# Shaping a minibinder for a peanut TIP20 domain protein

One aspartate on the target meets three side chains of the starting binder at once: two lysines and a leucine. It belongs to the TATA-binding protein interacting (TIP20) domain-containing protein of Arachis hypogaea. All structures and binding effects described here are computed, and none has been measured.

Target sequence: MASTNETENLGESDTVKKLKHVESKLLRCNVPVDELLELLDDLMGLICNGLTVNQLPSEPIQEALVPSMKALISDELLRHTDEDVKISVTSCIAEITRITAPDTPYNNEQMKIEVSKMHSESGDVGTLNGALEELRR

Starting binder, 94 residues: SPERVAAIRRLISALEGVVAEAERLVDGVKADPDPSKETVRATKREIKKNMAAGLEIDSAINEAARQGSDVAEEKRRILRVVRRLRQADLRVLN

In silico complex, binder last:
Amino acid sequence: MASTNETENLGESDTVKKLKHVESKLLRCNVPVDELLELLDDLMGLICNGLTVNQLPSEPIQEALVPSMKALISDELLRHTDEDVKISVTSCIAEITRITAPDTPYNNEQMKIEVSKMHSESGDVGTLNGALEELRR
Amino acid sequence: SPERVAAIRRLISALEGVVAEAERLVDGVKADPDPSKETVRATKREIKKNMAAGLEIDSAINEAARQGSDVAEEKRRILRVVRRLRQADLRVLN
Repeated sequence: MASTNETENLGESDTVKKLKHVESKLLRCNVPVDELLELLDDLMGLICNGLTVNQLPSEPIQEALVPSMKALISDELLRHTDEDVKISVTSCIAEITRITAPDTPYNNEQMKIEVSKMHSESGDVGTLNGALEELRR
Repeated sequence: SPERVAAIRRLISALEGVVAEAERLVDGVKADPDPSKETVRATKREIKKNMAAGLEIDSAINEAARQGSDVAEEKRRILRVVRRLRQADLRVLN
């Protein structure tokens, strides 16, 4: 018990530091697409690897996510034209929403809009989206 | 409504199959000593689209629960499949 608690505290502090680092770079203006994609991949990795899936994140990690939550809906990212940037932003928003539930910072209409950006008429994802439209009714 | 829960179950099953395919794609990328940038990017894109689909199914499960349906098993299944997607995403990033 004691040793695992010490390890978890070090891991949480390291995750918070890494989150703040990525977030500071994400907030810069006119980030080139390739760099932006790498920053969004880094952020997703921290969300997916550094946060516990079936447990509420600690208060420090929840607080460290706030700048990311705001950056992801900034005018620059929200209105970005690159398809891969759009998909990466939406996937980060989706995972943040799941982790922060039920106190999500994004409403259901915002989430429906973000998911619709990823719709495709082709492939297995297109078939799944068709079934999801039936469910929405 | 029993019909809505049945639709949710069908969607979960469909997503589980798509995730299994995504896991195979990642296995292929990791086994290739020199995968093309296009292949890696397309694999990442597919995983991220499936994460978004997972969120929509999870939202439908939460709505069914608010309406009084027993969806505890469906909730466990969707969380498990989203976890599999996260692991696949981490593997392709590394």

That aspartate is target D41, and the binder addresses the site around it with three helices. Each round makes one mutation in the template, meaning the best design so far.

## Round 1

What does R to L at binder position 86, in helix 3, do? It is predicted to weaken binding. Binder R86 rests against target C48 and forms a salt bridge with E95, despite the like charge of target R98 nearby. Leucine cannot keep that bridge, a plausible cause, although the variant has no reliably modelled placement.

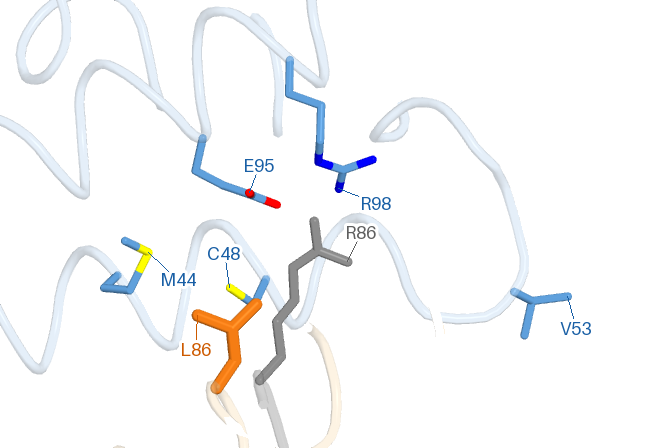
R to L at position 86, with the old side chain gray, the new one orange, and target residues including C48, E95 and R98 blue. In every panel, a dashed line is a polar contact in that particular model; the text counts only contacts that most of the models share.

## Round 2

How does E to Q at position 56, in helix 2, fare? Predicted binding is about the same, so the template stays. Binder E56 touches target L132 and pairs with R136. Its charge may be dispensable, but the glutamine's contacts are too uncertain to explain why.

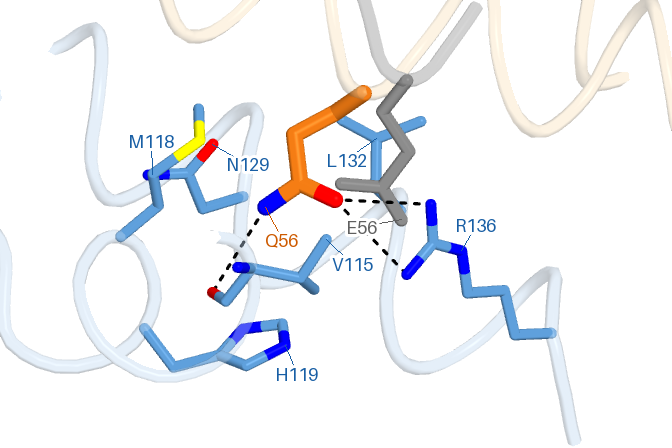
E to Q at position 56, with target L132 and R136.

## Round 3

What follows from L to A at position 55, in helix 2? Predicted binding is far stronger, and this variant becomes the template. The leucine touches target A94, while alanine meets both A94 and R98. Binder D58 also reaches R98, and binder L90 leaves target C48 and N49. The smaller side chain may let helix 2 settle more closely.

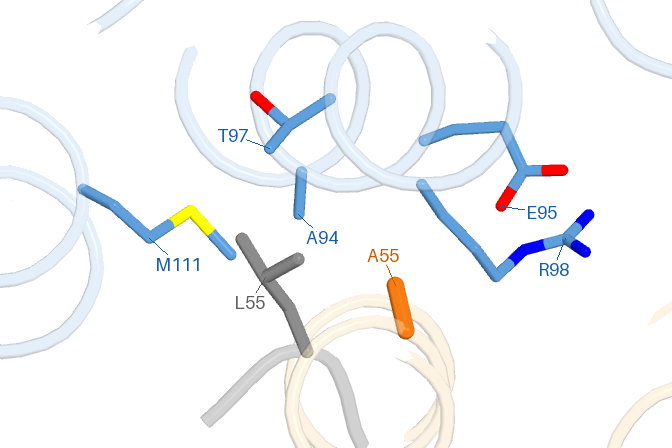
L to A at position 55, with target A94, E95 and R98.

## Round 4

Does K to N at position 49, in helix 2, matter? It is predicted to weaken binding greatly. The lysine lies against target I87, M118 and V125, whereas asparagine only grazes the first two. Binder M51 gains contact with target M44, but that apparently cannot make up for lysine's reach.

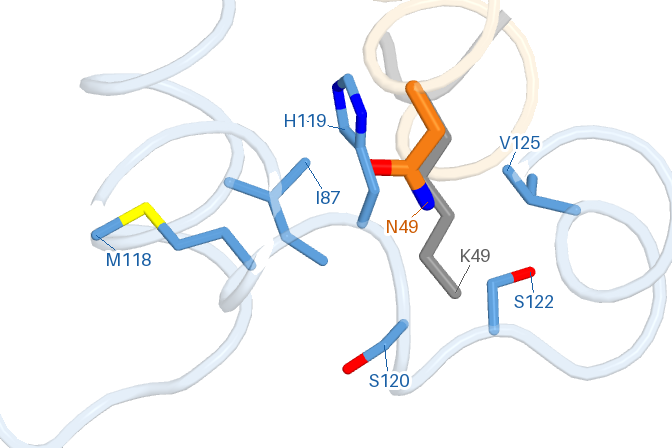
K to N at position 49, with target I87, M118 and V125.

## Round 5

What happens with L to A at position 11, in helix 1? The mutation is predicted to strengthen binding and is carried forward. Leucine's packing against target A131, L132 and L135 gives way to faint contacts, and binder E56 loses L132. In exchange, binder A7, A14 and L15 meet target E134, T127 and L128, respectively. Less bulk seems to let more of the helix lie along the target.

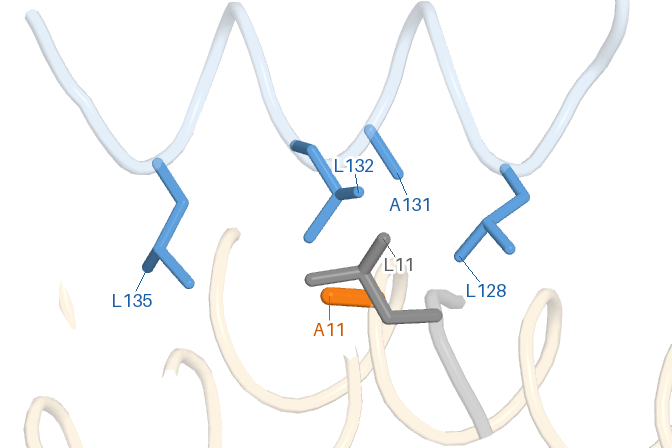
L to A at position 11, with target L128, A131, L132 and L135.

## Round 6

What is the effect of R to W at position 45, in helix 2? Predicted binding is much weaker. Binder R45 forms a salt bridge with target D84 and leans on I87. The variant cannot be placed with confidence, but losing the charge is a likely cost.

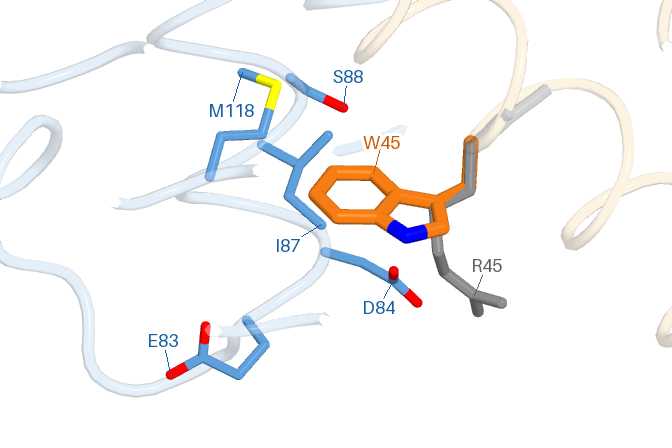
R to W at position 45, overlaid on the template's pose, with target D84 and I87.

## Round 7

How does R to P at position 45 compare with the template? It is predicted to weaken binding sharply. Proline cannot pair with target D84 and may also distort helix 2, though no dependable model of the complex emerges.

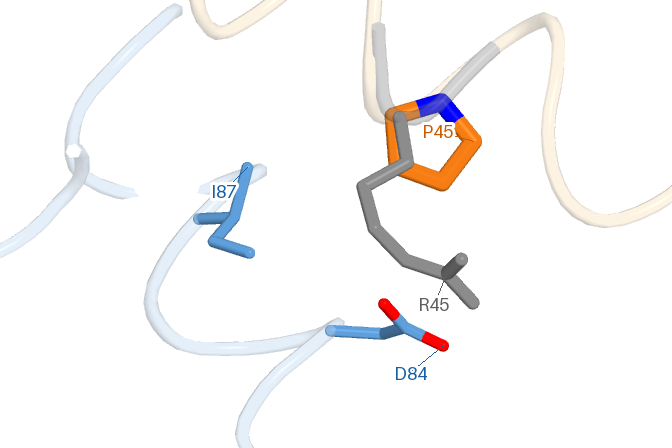
R to P at position 45, overlaid on the template's pose, with target D84 and I87.

## Round 8

What does L to F at position 15, in helix 1, do? Predicted binding hardly moves, and leucine stays. The ring only brushes target L128, where leucine sits snugly. Binder M51, A53 and V82 also lose contacts, with no evident cost.

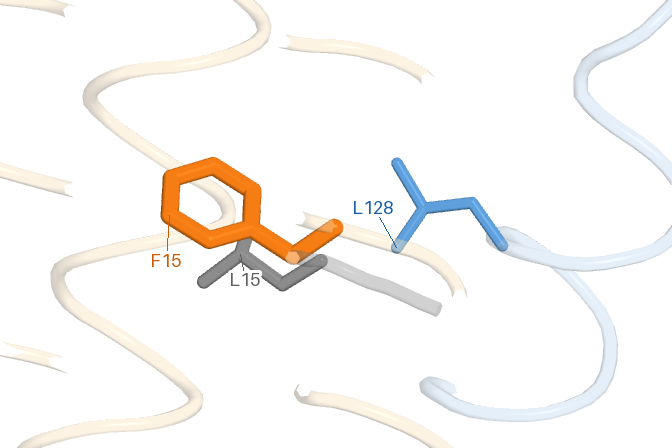
L to F at position 15, with target L128.

## Round 9

What comes of I to R at position 57, in helix 2? Much weaker binding is predicted. Binder I57 rests on target L132, a hydrophobic contact that probably suits a long, charged side chain poorly. Where the variant sits is uncertain.

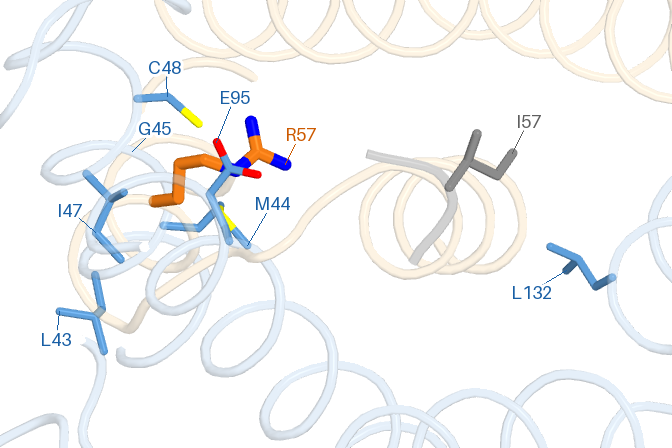
I to R at position 57, overlaid on the template's pose, with target residues including M44, C48 and L132.

## Round 10

How does R to V at position 45 fare? Predicted binding is far weaker. The binder adopts a different pose, in which valine has no consistent partner. This short, neutral side chain seems unable to replace arginine's hold on target D84 and I87.

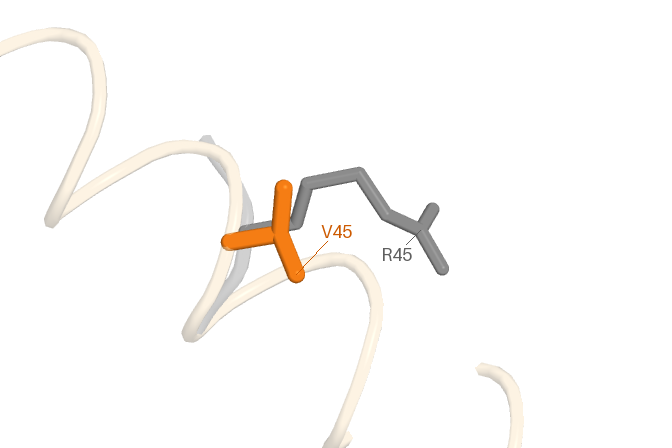
R to V at position 45, with the old binder laid onto the new pose and no target residue near enough to draw.

## Round 11

Does K to Q at position 48, in helix 2, matter? Predicted binding is essentially unchanged, and lysine remains. Glutamine gives up the salt bridge to target D41 but keeps the packing against I87, S88 and S91 and the hydrogen bond to S88. Those contacts may count for more than the charge.

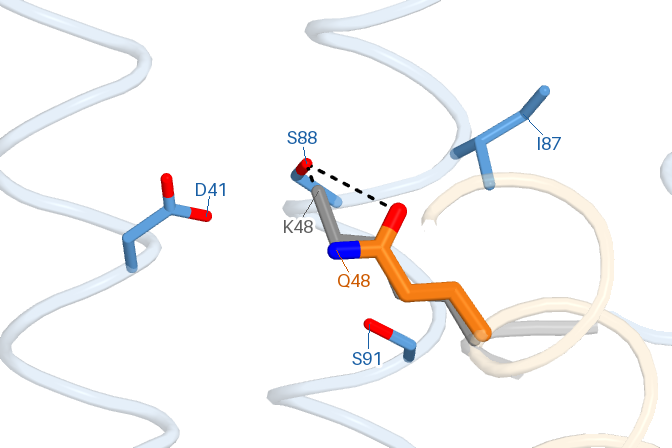
K to Q at position 48, with target D41, I87, S88 and S91.

## Round 12

What happens with R to Y at position 45? It is predicted to weaken binding severely. Tyrosine touches target D84 without a salt bridge. Binder R41 and K44 lose packing against target L37 and D41, and binder K48 loses its hydrogen bond to S88. All four replacements at position 45 lack a positive charge, which suggests a shared cause.

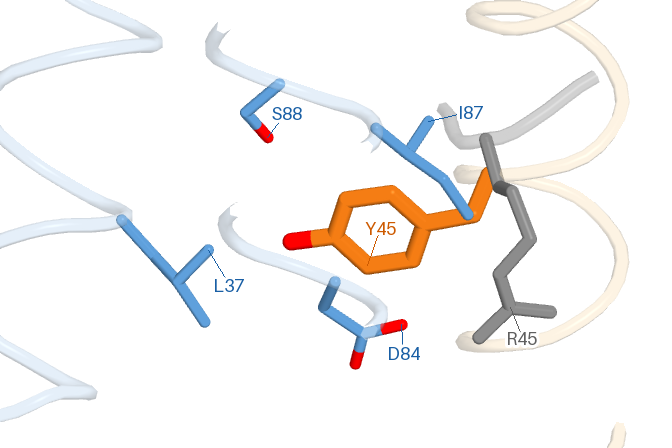
R to Y at position 45, with target L37, D84, I87 and S88.

## Round 13

What does K to H at position 49 do? Predicted binding is weaker. In the current template, the lysine touches target I87, M118 and S122, makes a backbone hydrogen bond with H119 and pairs with D124. Histidine keeps only I87 and M118. As with asparagine, lost length and charge probably matter.

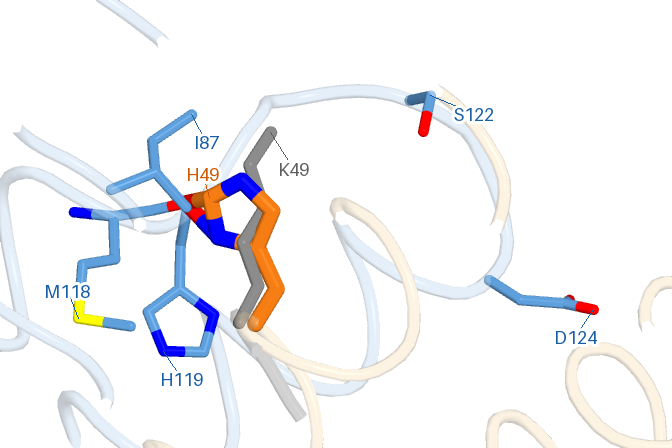
K to H at position 49, with target I87, M118, H119, S122 and D124.

## Round 14

What follows from D to F at position 89, in helix 3? This mutation is predicted to strengthen binding and joins the template. The aspartate scarcely reaches target M44 and C48, while phenylalanine lies across D41, M44 and G45. Binder M51 gains target C48, and binder L93 loses D41. The ring plausibly fills space left open by the glycine, and removing a negative charge near D41 may help too.

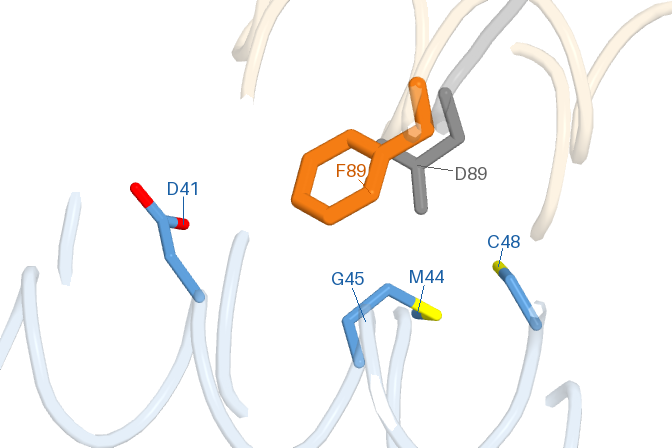
D to F at position 89, with target D41, M44, G45 and C48.

## Round 15

How does A to N at position 53, in helix 2, fare? Predicted binding holds level, so alanine stays. Both side chains touch target L132, and binder K48 loses its contact with target I87 without a clear penalty.

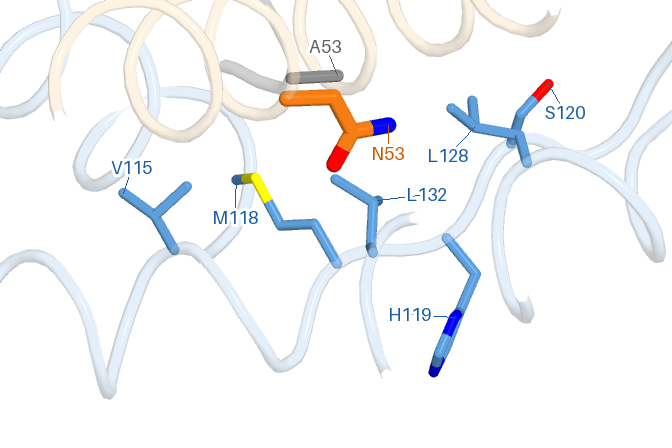
A to N at position 53, with target M118, L128 and L132.

## Round 16

What is the effect of R to D at position 83, in helix 3? Little change in binding is predicted, and the template is kept. Contact with target V53 becomes faint, and binder V82 leaves target R98. Tolerance of a charge reversal suggests that this position contributes little.

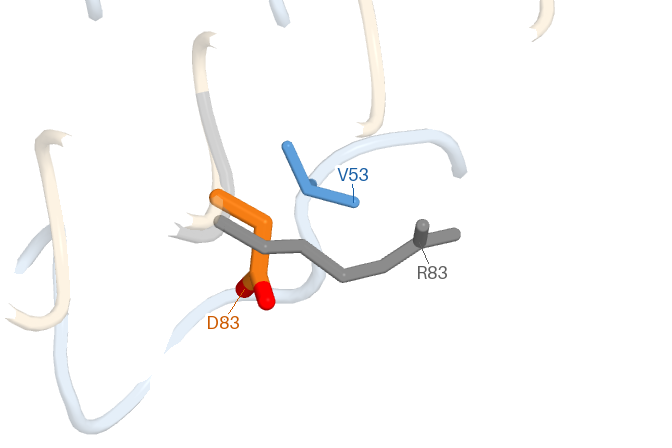
R to D at position 83, with target V53.

## Round 17

What does A to R at position 60, in helix 2, do? Predicted binding stays much the same, and the mutation is not adopted. Arginine retains alanine's contact with target L135 and adds a hydrogen bond to its backbone. The cost of restraining a flexible side chain may offset that bond.

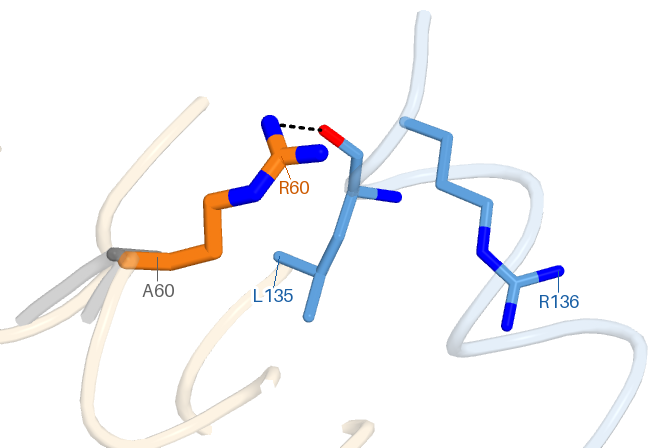
A to R at position 60, with target L135 and R136.

## What the target wants

The best design combines L to A at position 55, L to A at position 11 and D to F at position 89. Its predicted binding is far stronger than the starting binder's, and its interface is modelled with confidence.

Final sequence: SPERVAAIRRAISALEGVVAEAERLVDGVKADPDPSKETVRATKREIKKNMAAGAEIDSAINEAARQGSDVAEEKRRILRVVRRLRQAFLRVLN

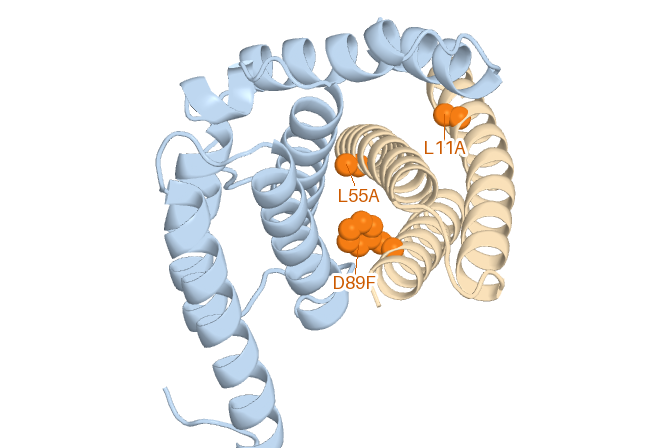
The final complex, with the target pale blue, the binder pale orange and the changed side chains A11, A55 and F89 as orange spheres.

The predictions favor long, positive side chains at two positions on binder helix 2: R45 to pair with target D84, and K49 beside target I87. They also favor hydrophobic I57 against target L132 and aromatic F89 over target D41, M44 and G45. Binder R86, which pairs with target E95, is preferred to leucine. At binder positions 11 and 55, alanine is favored over leucine, apparently because it lets neighboring residues reach the target.

Binder positions 15, 48, 53, 56, 60 and 83 each tolerate the one alternative tried, with no predicted gain. The changes to avoid, on these predictions, are removing the positive side chains at 45, 49 or 86, placing arginine at 57, and restoring leucine's bulk at 11 or 55.